The binder covers a surface made of the target's N-terminal helix and the loop after it, a nearby loop that presents a phenylalanine, a charged patch at the end of a later helix, and the C-terminal tail. The target is the UPF0301 protein BDI_1431 from Bacteroidales, and the binder is an 86-residue minibinder with four helices. Every structure described here, like every gain, loss or tie, is computed rather than measured.

Target sequence: MASYKNIFKITHNDVLPIQGSILIAEPFLQDAYFQRSVVLLIEHTEHGSMGFVLNKKTDLIVNSFFKEFAEFPEIPIYLGGPVSPNRLFFIHSLGDNIIPDALKINDYLYFDGDFNALKRYILNGHPIDGKVKFFLGYSGWTEGQLNHEIKRNSWAVSHITTDNILSADGEGYWKDSVELLGNDYKTWTKYPKDPYLN

Starting binder: SQSEEQQAYENFAQIEIALRILRLDYEEAKEYVREVAEEGAEVTDELIDEMLEFARENVELLRQASEALRRGDDEEFLRLYRELFQ

Structure prediction before any mutation:
Amino acid sequence: MASYKNIFKITHNDVLPIQGSILIAEPFLQDAYFQRSVVLLIEHTEHGSMGFVLNKKTDLIVNSFFKEFAEFPEIPIYLGGPVSPNRLFFIHSLGDNIIPDALKINDYLYFDGDFNALKRYILNGHPIDGKVKFFLGYSGWTEGQLNHEIKRNSWAVSHITTDNILSADGEGYWKDSVELLGNDYKTWTKYPKDPYLN
Amino acid sequence: SQSEEQQAYENFAQIEIALRILRLDYEEAKEYVREVAEEGAEVTDELIDEMLEFARENVELLRQASEALRRGDDEEFLRLYRELFQ
């Protein structure tokens, strides 16, 4: 039984998740996919949720999967989550005029669409830096699961603005996201990643 | 008023900090606790000594609680939290 007052809180925020929200992992979450992660929600309904981990770059590149890109600058692939780990997905700001059948996430972001249209866009020499992001796999939550994880304080929820999502990378993006939550969250970046390490 | 469950999930850092300071020497533990404490909290040497004593006495329960948290075992986590902090 502890004889001292608790002076260490994981701050809970009351922001409700919606399509296009980001989930910011609390500092002690240790799952290999979600440790120090930021997840974009592309779907959040009463039946479940779907999203992509934004900031976990893999060693794989899109170019190795398509011969027509062999001579192009390397296009990185991120690890979107543990579900369907062999499927390639993308998010972009190109829109459904350029990429037919794309699902609108918010005013700026779209999910997938006609991949042949995207390939033609790239092959015609149009730049995609900061406009398209590729993922292997996705993150899935069953009915009620995400709400329960938020109630357990596993995630802080934020409604984000444009553009930095498509350039998100590494633990630096997680730290920046925590800082944007405000001063009440500044200690999150100071907690240990693993309670068994110095 | 906050439920016991909500309180446990807002305060589980207490478990993780206890496990962390067991790996640090005394001066490192003091510096770390002062750095990560809530803004405005008073961190005295007496508090640090109490935290270290608690951590040493309860290391196995603390590890079990941390593991229950990682696997999402709410029932076990809340049971261990009550035993540790009630």

In the starting design, binder helix 1 lies across target Phe8, Ile10 and Phe28. Helix 2 meets target Phe8 and the stretch from Lys190 to Pro192, helix 3 rests on target Tyr4, and Asp74 in helix 4 pairs with target Arg152. All mutations are in the binder, and each round builds on the running best and is compared with it.

## Round 1: Positions 11 and 20

Asn11 to Gly together with Arg20 to Glu leaves computed binding about the same. Both sit in helix 1. Glycine gives up the hydrogen bond to target Asn6, while position 20 trades contact with target Asn198 for Pro195. Neither old contact seems essential here, though the effects could offset each other. The starting design remains the running best.

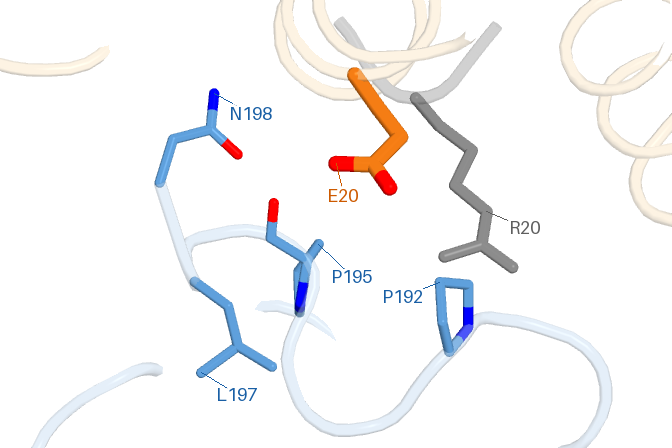
Arg20 to Glu, with the old side chain in gray, the new one in orange, and target Pro192, Pro195, Leu197 and Asn198 in blue. Each close-up shows one of several predicted models, with close polar atoms joined by dashes; the text goes by what most predictions agree on, which may be fewer bonds.

## Round 2: Position 39

Glu39 to Asp, in the loop after helix 2, ranks level with the running best and is not kept. The glutamate has no consistent partner in this model, whereas the shorter aspartate forms salt bridges with target Lys186 and Lys190. An acid suits these lysines, but the new pairs may do little more than repay the cost of shedding water.

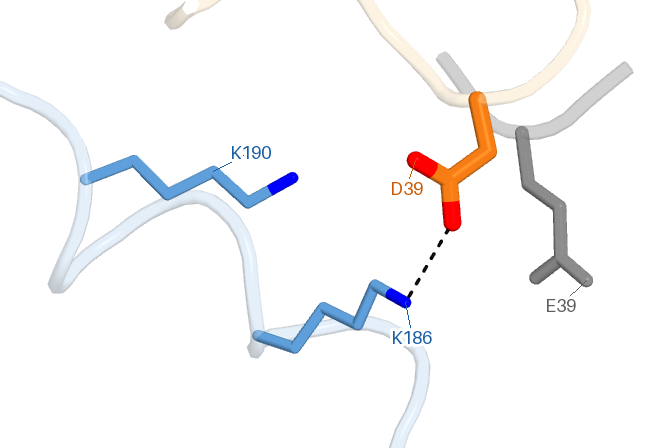
Glu39 to Asp beside target Lys186 and Lys190.

## Round 3: Positions 72 and 83

With Gly72 to Arg and Glu83 to Trp, predicted binding is essentially unchanged. Gly72, in the loop before helix 4, hydrogen-bonds through its backbone to target Arg152. Arginine instead lies against Arg152 and pairs with target Glu149, so attraction and repulsion may cancel. Position 83 in helix 4 makes no lasting target contact with either side chain. Neither mutation is carried forward.

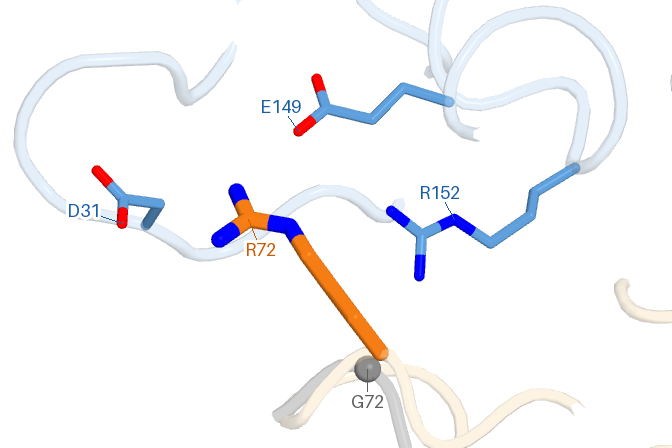
Gly72 to Arg among target Asp31, Glu149 and Arg152.

## Round 4: Position 14

The variant with Gln14 to Phe is predicted to bind more tightly and becomes the running best. From helix 1, the glutamine only grazes target Tyr4, Asn6 and Phe8. Phenylalanine settles against Tyr4, Lys5 and Phe8, and binder Phe85 also picks up contact with Lys5. Two aromatic rings and the aliphatic stem of a lysine probably make a better home for a nonpolar ring than for an amide.

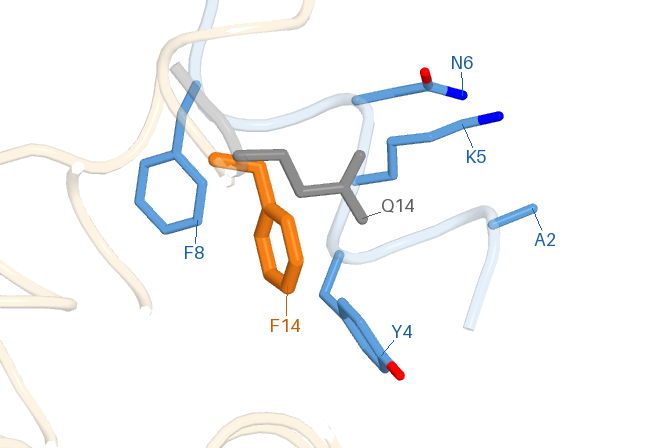
Gln14 to Phe with target Tyr4, Lys5, Asn6 and Phe8.

## Round 5: Positions 32 and 50

Combining Tyr32 to Phe with Glu50 to Trp sends computed binding down, and both are dropped. In the running best, Tyr32 in helix 2 rests on target Pro192, and Glu50 in helix 3 brushes target Met1 and Tyr4. The variant cannot be placed reliably on the target, so contacts cannot tell us whether the missing hydroxyl or the bulky indole is responsible.

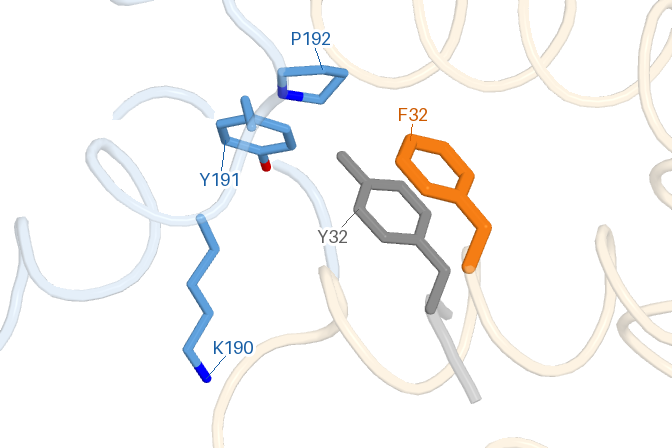
Tyr32 to Phe near target Lys190, Tyr191 and Pro192.

## Round 6: Positions 35 and 36

Glu35 to Trp and Val36 to Phe, neighbours in helix 2, produce a large predicted loss. Val36 nestles among target Phe8, Lys190 and Tyr191, while Glu35 only skims Lys190. No dependable model of the new complex emerges. A site that fits valine may have no room for a ring, although the tryptophan could contribute too. The running best stands.

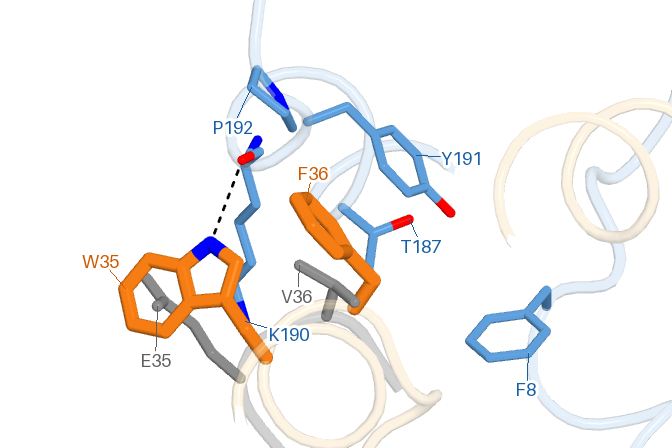
Val36 to Phe and Glu35 to Trp with target Phe8, Thr187, Lys190, Tyr191 and Pro192.

## Round 7: Positions 69 and 72

Leu69 to Lys with Gly72 to Glu is predicted to improve binding, and both are kept. Leu69 in helix 3 has no regular target partner, while lysine just reaches target Glu26, Arg152 and Ser154. Glu72 replaces the backbone hydrogen bond to Arg152 with packing and a salt bridge, despite sitting near the like charge of target Glu149.

Helix 1 adjusts too, gaining among other contacts a salt bridge from Glu5 to target Lys151 and losing a backbone hydrogen bond from Tyr9 to target Asn153. Charge pairing with Arg152 is a plausible cause of the gain, but neither mutation is tested alone.

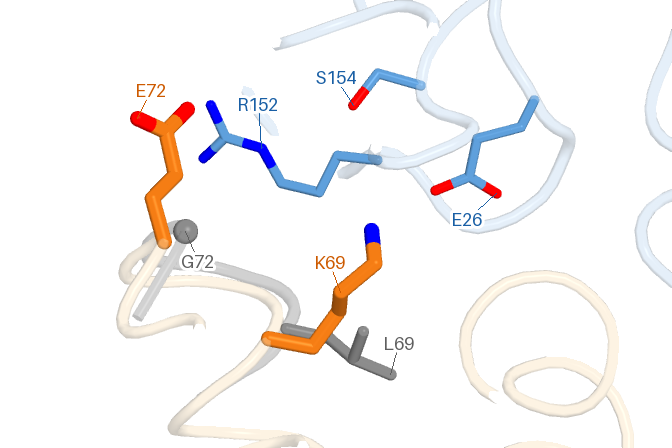
Gly72 to Glu and Leu69 to Lys with target Glu26, Arg152 and Ser154.

## Round 8: Positions 10 and 81

The design with Glu10 to Gln and Tyr81 to Ser ranks far lower and is set aside. Glu10 ties helix 1 to the target through a main-chain hydrogen bond with Ile10 and another bond to the backbone of His12. Tyr81 in helix 4 hardly reaches target Lys5. The variant's binding mode is too uncertain to read. Losing the charge may matter, or removing a large aromatic side chain may loosen the binder's own fold.

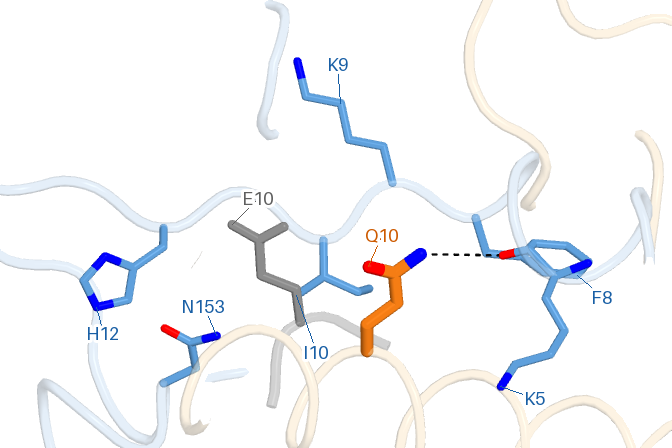
Glu10 to Gln near target Phe8, Lys9, Ile10 and His12.

## Round 9: Position 39

Glu39 to Leu is predicted to impair binding, so the glutamate stays. In the current running best this loop residue forms a salt bridge with target Lys186, whereas leucine finds no stable contact. Binder Glu5 also loses target Lys151, and binder Ala37 loses target Ile7. Taken with the neutral aspartate of round 2, this suggests that charge matters here more than length.

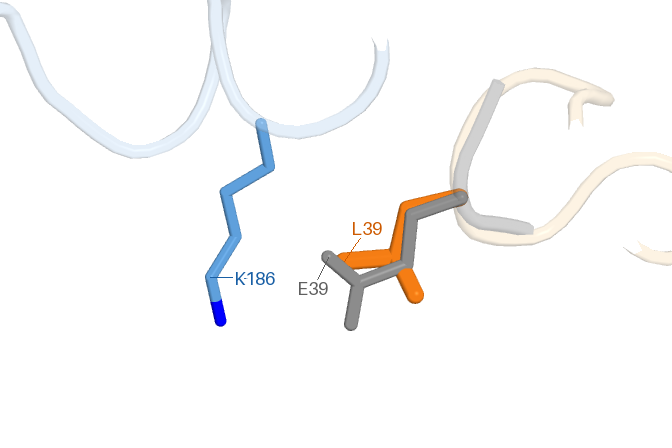
Glu39 to Leu beside target Lys186.

## Round 10: Positions 35 and 47

Glu35 to Asp plus Leu47 to Asp makes no clear difference to the ranking. Asp35 turns a glancing contact with target Lys190 into a salt bridge and a backbone hydrogen bond. In helix 3, however, Asp47 loses most of the leucine's packing against target Tyr4, and binder Phe54 leaves that ring too. A polar gain may be balancing a hydrophobic loss. Neither mutation is kept.

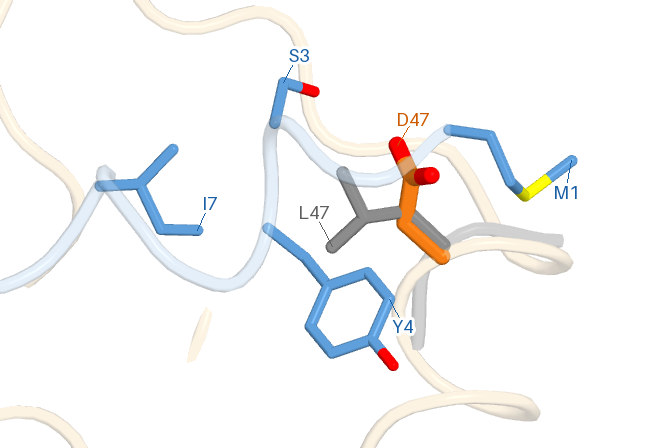
Leu47 to Asp with target Met1, Ser3, Tyr4 and Ile7.

## Round 11: Positions 9 and 32

After Tyr9 to Pro and Tyr32 to Phe, the design is predicted to bind far more weakly, and the running best is unchanged. Tyr9 in helix 1 normally lies against target Arg152, and Tyr32 against target Pro192. The variant has no trustworthy placement to compare. Phe32 has now appeared in two losing pairs, which casts suspicion on removing the hydroxyl without proving the case.

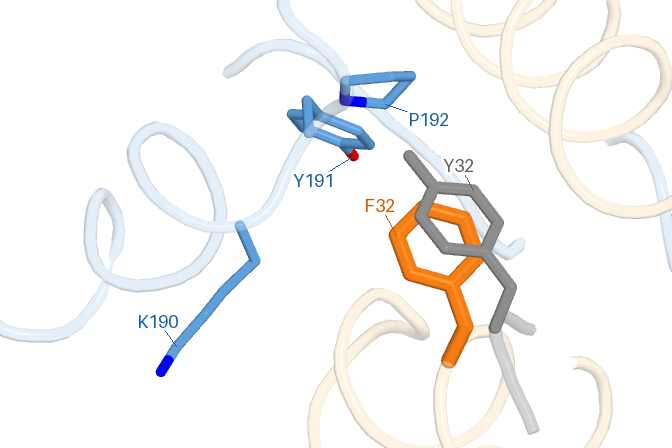
Tyr32 to Phe alongside target Lys190, Tyr191 and Pro192.

## Round 12: Positions 9 and 11

Tyr9 to Pro with Asn11 to Gln ranks higher and gives a new running best. Proline exchanges the tyrosine's contact with target Arg152 for packing against target Ile10, Glu26 and Asn153. Asn11 lightly touches target Lys5, Phe8 and Lys9, while Gln11 has no persistent contact. Between them, binder Glu10 loses its main-chain pairing with Ile10, but still bonds to that residue's backbone and now leans on Lys9 and Ile10. Proline often disrupts helices, yet appears tolerated in this combination.

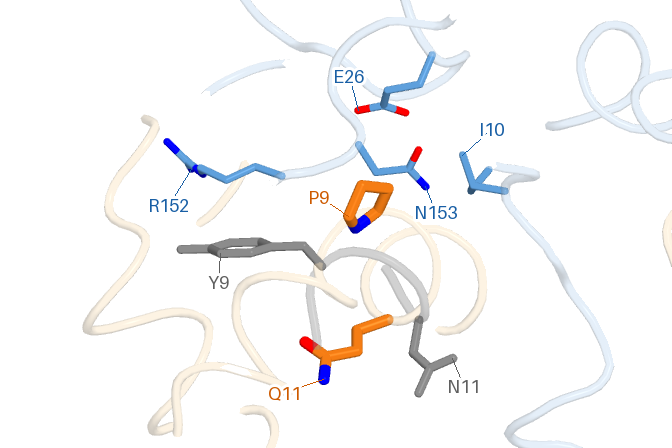
Tyr9 to Pro and Asn11 to Gln, with the old binder laid onto the new pose, near target Ile10, Glu26, Arg152 and Asn153.

## Round 13: Position 11

With Gln11 to Asn, computed binding goes down sharply, so glutamine is retained. Neither side chain holds a target contact here, and binder Leu47 merely shifts from target Ser3 to Ile7. The contacts do not explain so large a loss. The comparison does show that the proline design depends on Gln11, perhaps because glutamine favors a helix more than asparagine does, which could count most when a proline is close by.

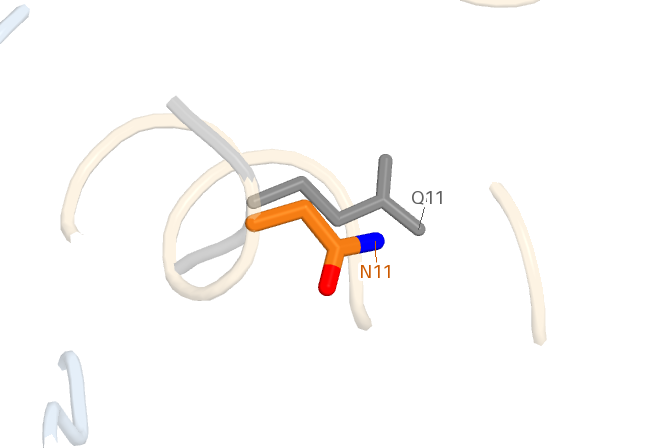
Gln11 to Asn, with no target residue near enough to be drawn.

## Round 14: Positions 17 and 72

Ile17 to Arg and Glu72 to Tyr bring a large predicted loss and are discarded. Ile17 in helix 1 sits against target Phe8, Tyr191 and Pro192. In this running best, Glu72 lies near the like charge of target Asp31 and lacks its earlier salt bridge. The new complex cannot be modelled with confidence. Forcing a long, charged side chain into the nonpolar site at 17 seems the likelier problem, but the tyrosine cannot be excluded.

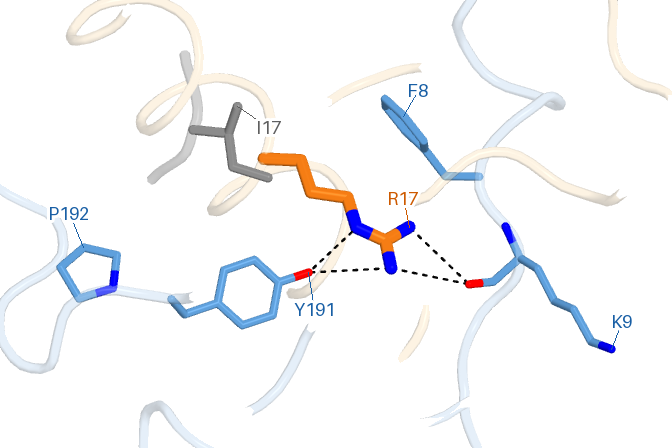
Ile17 to Arg among target Phe8, Lys9, Tyr191 and Pro192.

## Round 15: Positions 9 and 17

Pro9 to Tyr with Ile17 to Val yields a predicted gain, and both are carried forward. Tyrosine leaves the proline's partners and returns to target Arg152, while binder Glu10 recovers its main-chain bond with target Ile10 and its packing against His12. The smaller Val17 keeps target Phe8 but no longer reaches Tyr191 or Pro192. A more regular helix 1, now with Gln11 in place, may explain the gain, though the valine's share is unknown.

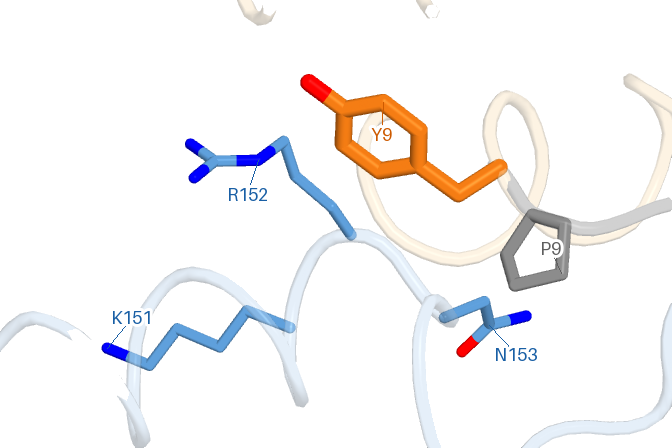
Pro9 to Tyr, with the old binder laid onto the new pose, near target Lys151, Arg152 and Asn153.

## The overall best design

The design from round 15 is the overall best. It ranks far higher than the start, and its interface is predicted with confidence. It carries Asn11 to Gln, Gln14 to Phe, Ile17 to Val, Leu69 to Lys and Gly72 to Glu.

Final binder: SQSEEQQAYEQFAFIEVALRILRLDYEEAKEYVREVAEEGAEVTDELIDEMLEFARENVELLRQASEAKRREDDEEFLRLYRELFQ

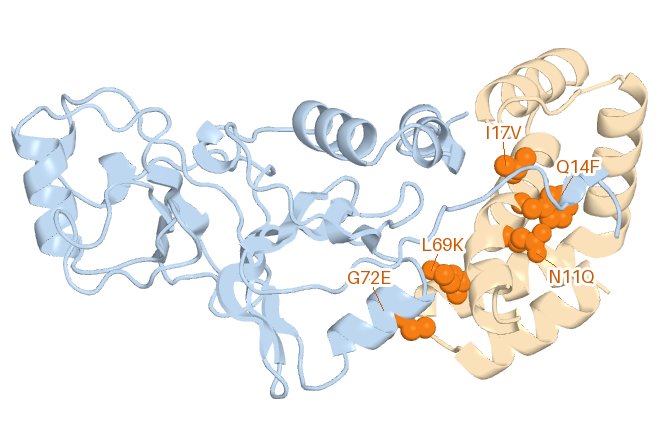
The whole final complex, with the target in pale blue, the binder in pale orange, and side chains that differ from the start as orange spheres.

## What this target wants from a binder

The predictions favor a nonpolar cradle for target Phe8, built from binder Ala13, Phe14, Val17, Val33, Val36 and Met51. An aromatic ring at 14 is the best-supported choice, and it joins Leu47, Met51 and Phe54 in covering target Tyr4. Positions 17 and 36 suit compact, branched hydrophobic side chains.

Along binder helix 1, the favored arrangement has Glu10 paired with the backbone of target Ile10, Phe12 against target Ile10 and Phe28, and glutamine at 11, which in the final model hydrogen-bonds to target Lys5 and Asn6. At the edges, the predictions favor an acid at 39 facing target Lys186, and binder Glu72 and Asp74 pairing with target Arg152, with Tyr9 and Lys69 alongside. Extra salt bridges do not always raise the ranking.

The predictions argue against leucine at 39, and against asparagine at 11 when 9 is proline. On the less certain evidence of paired mutations, they also disfavor bulky rings at 35 and 36, arginine at 17, removing the Tyr32 hydroxyl, and replacing Glu10 and Tyr81 together.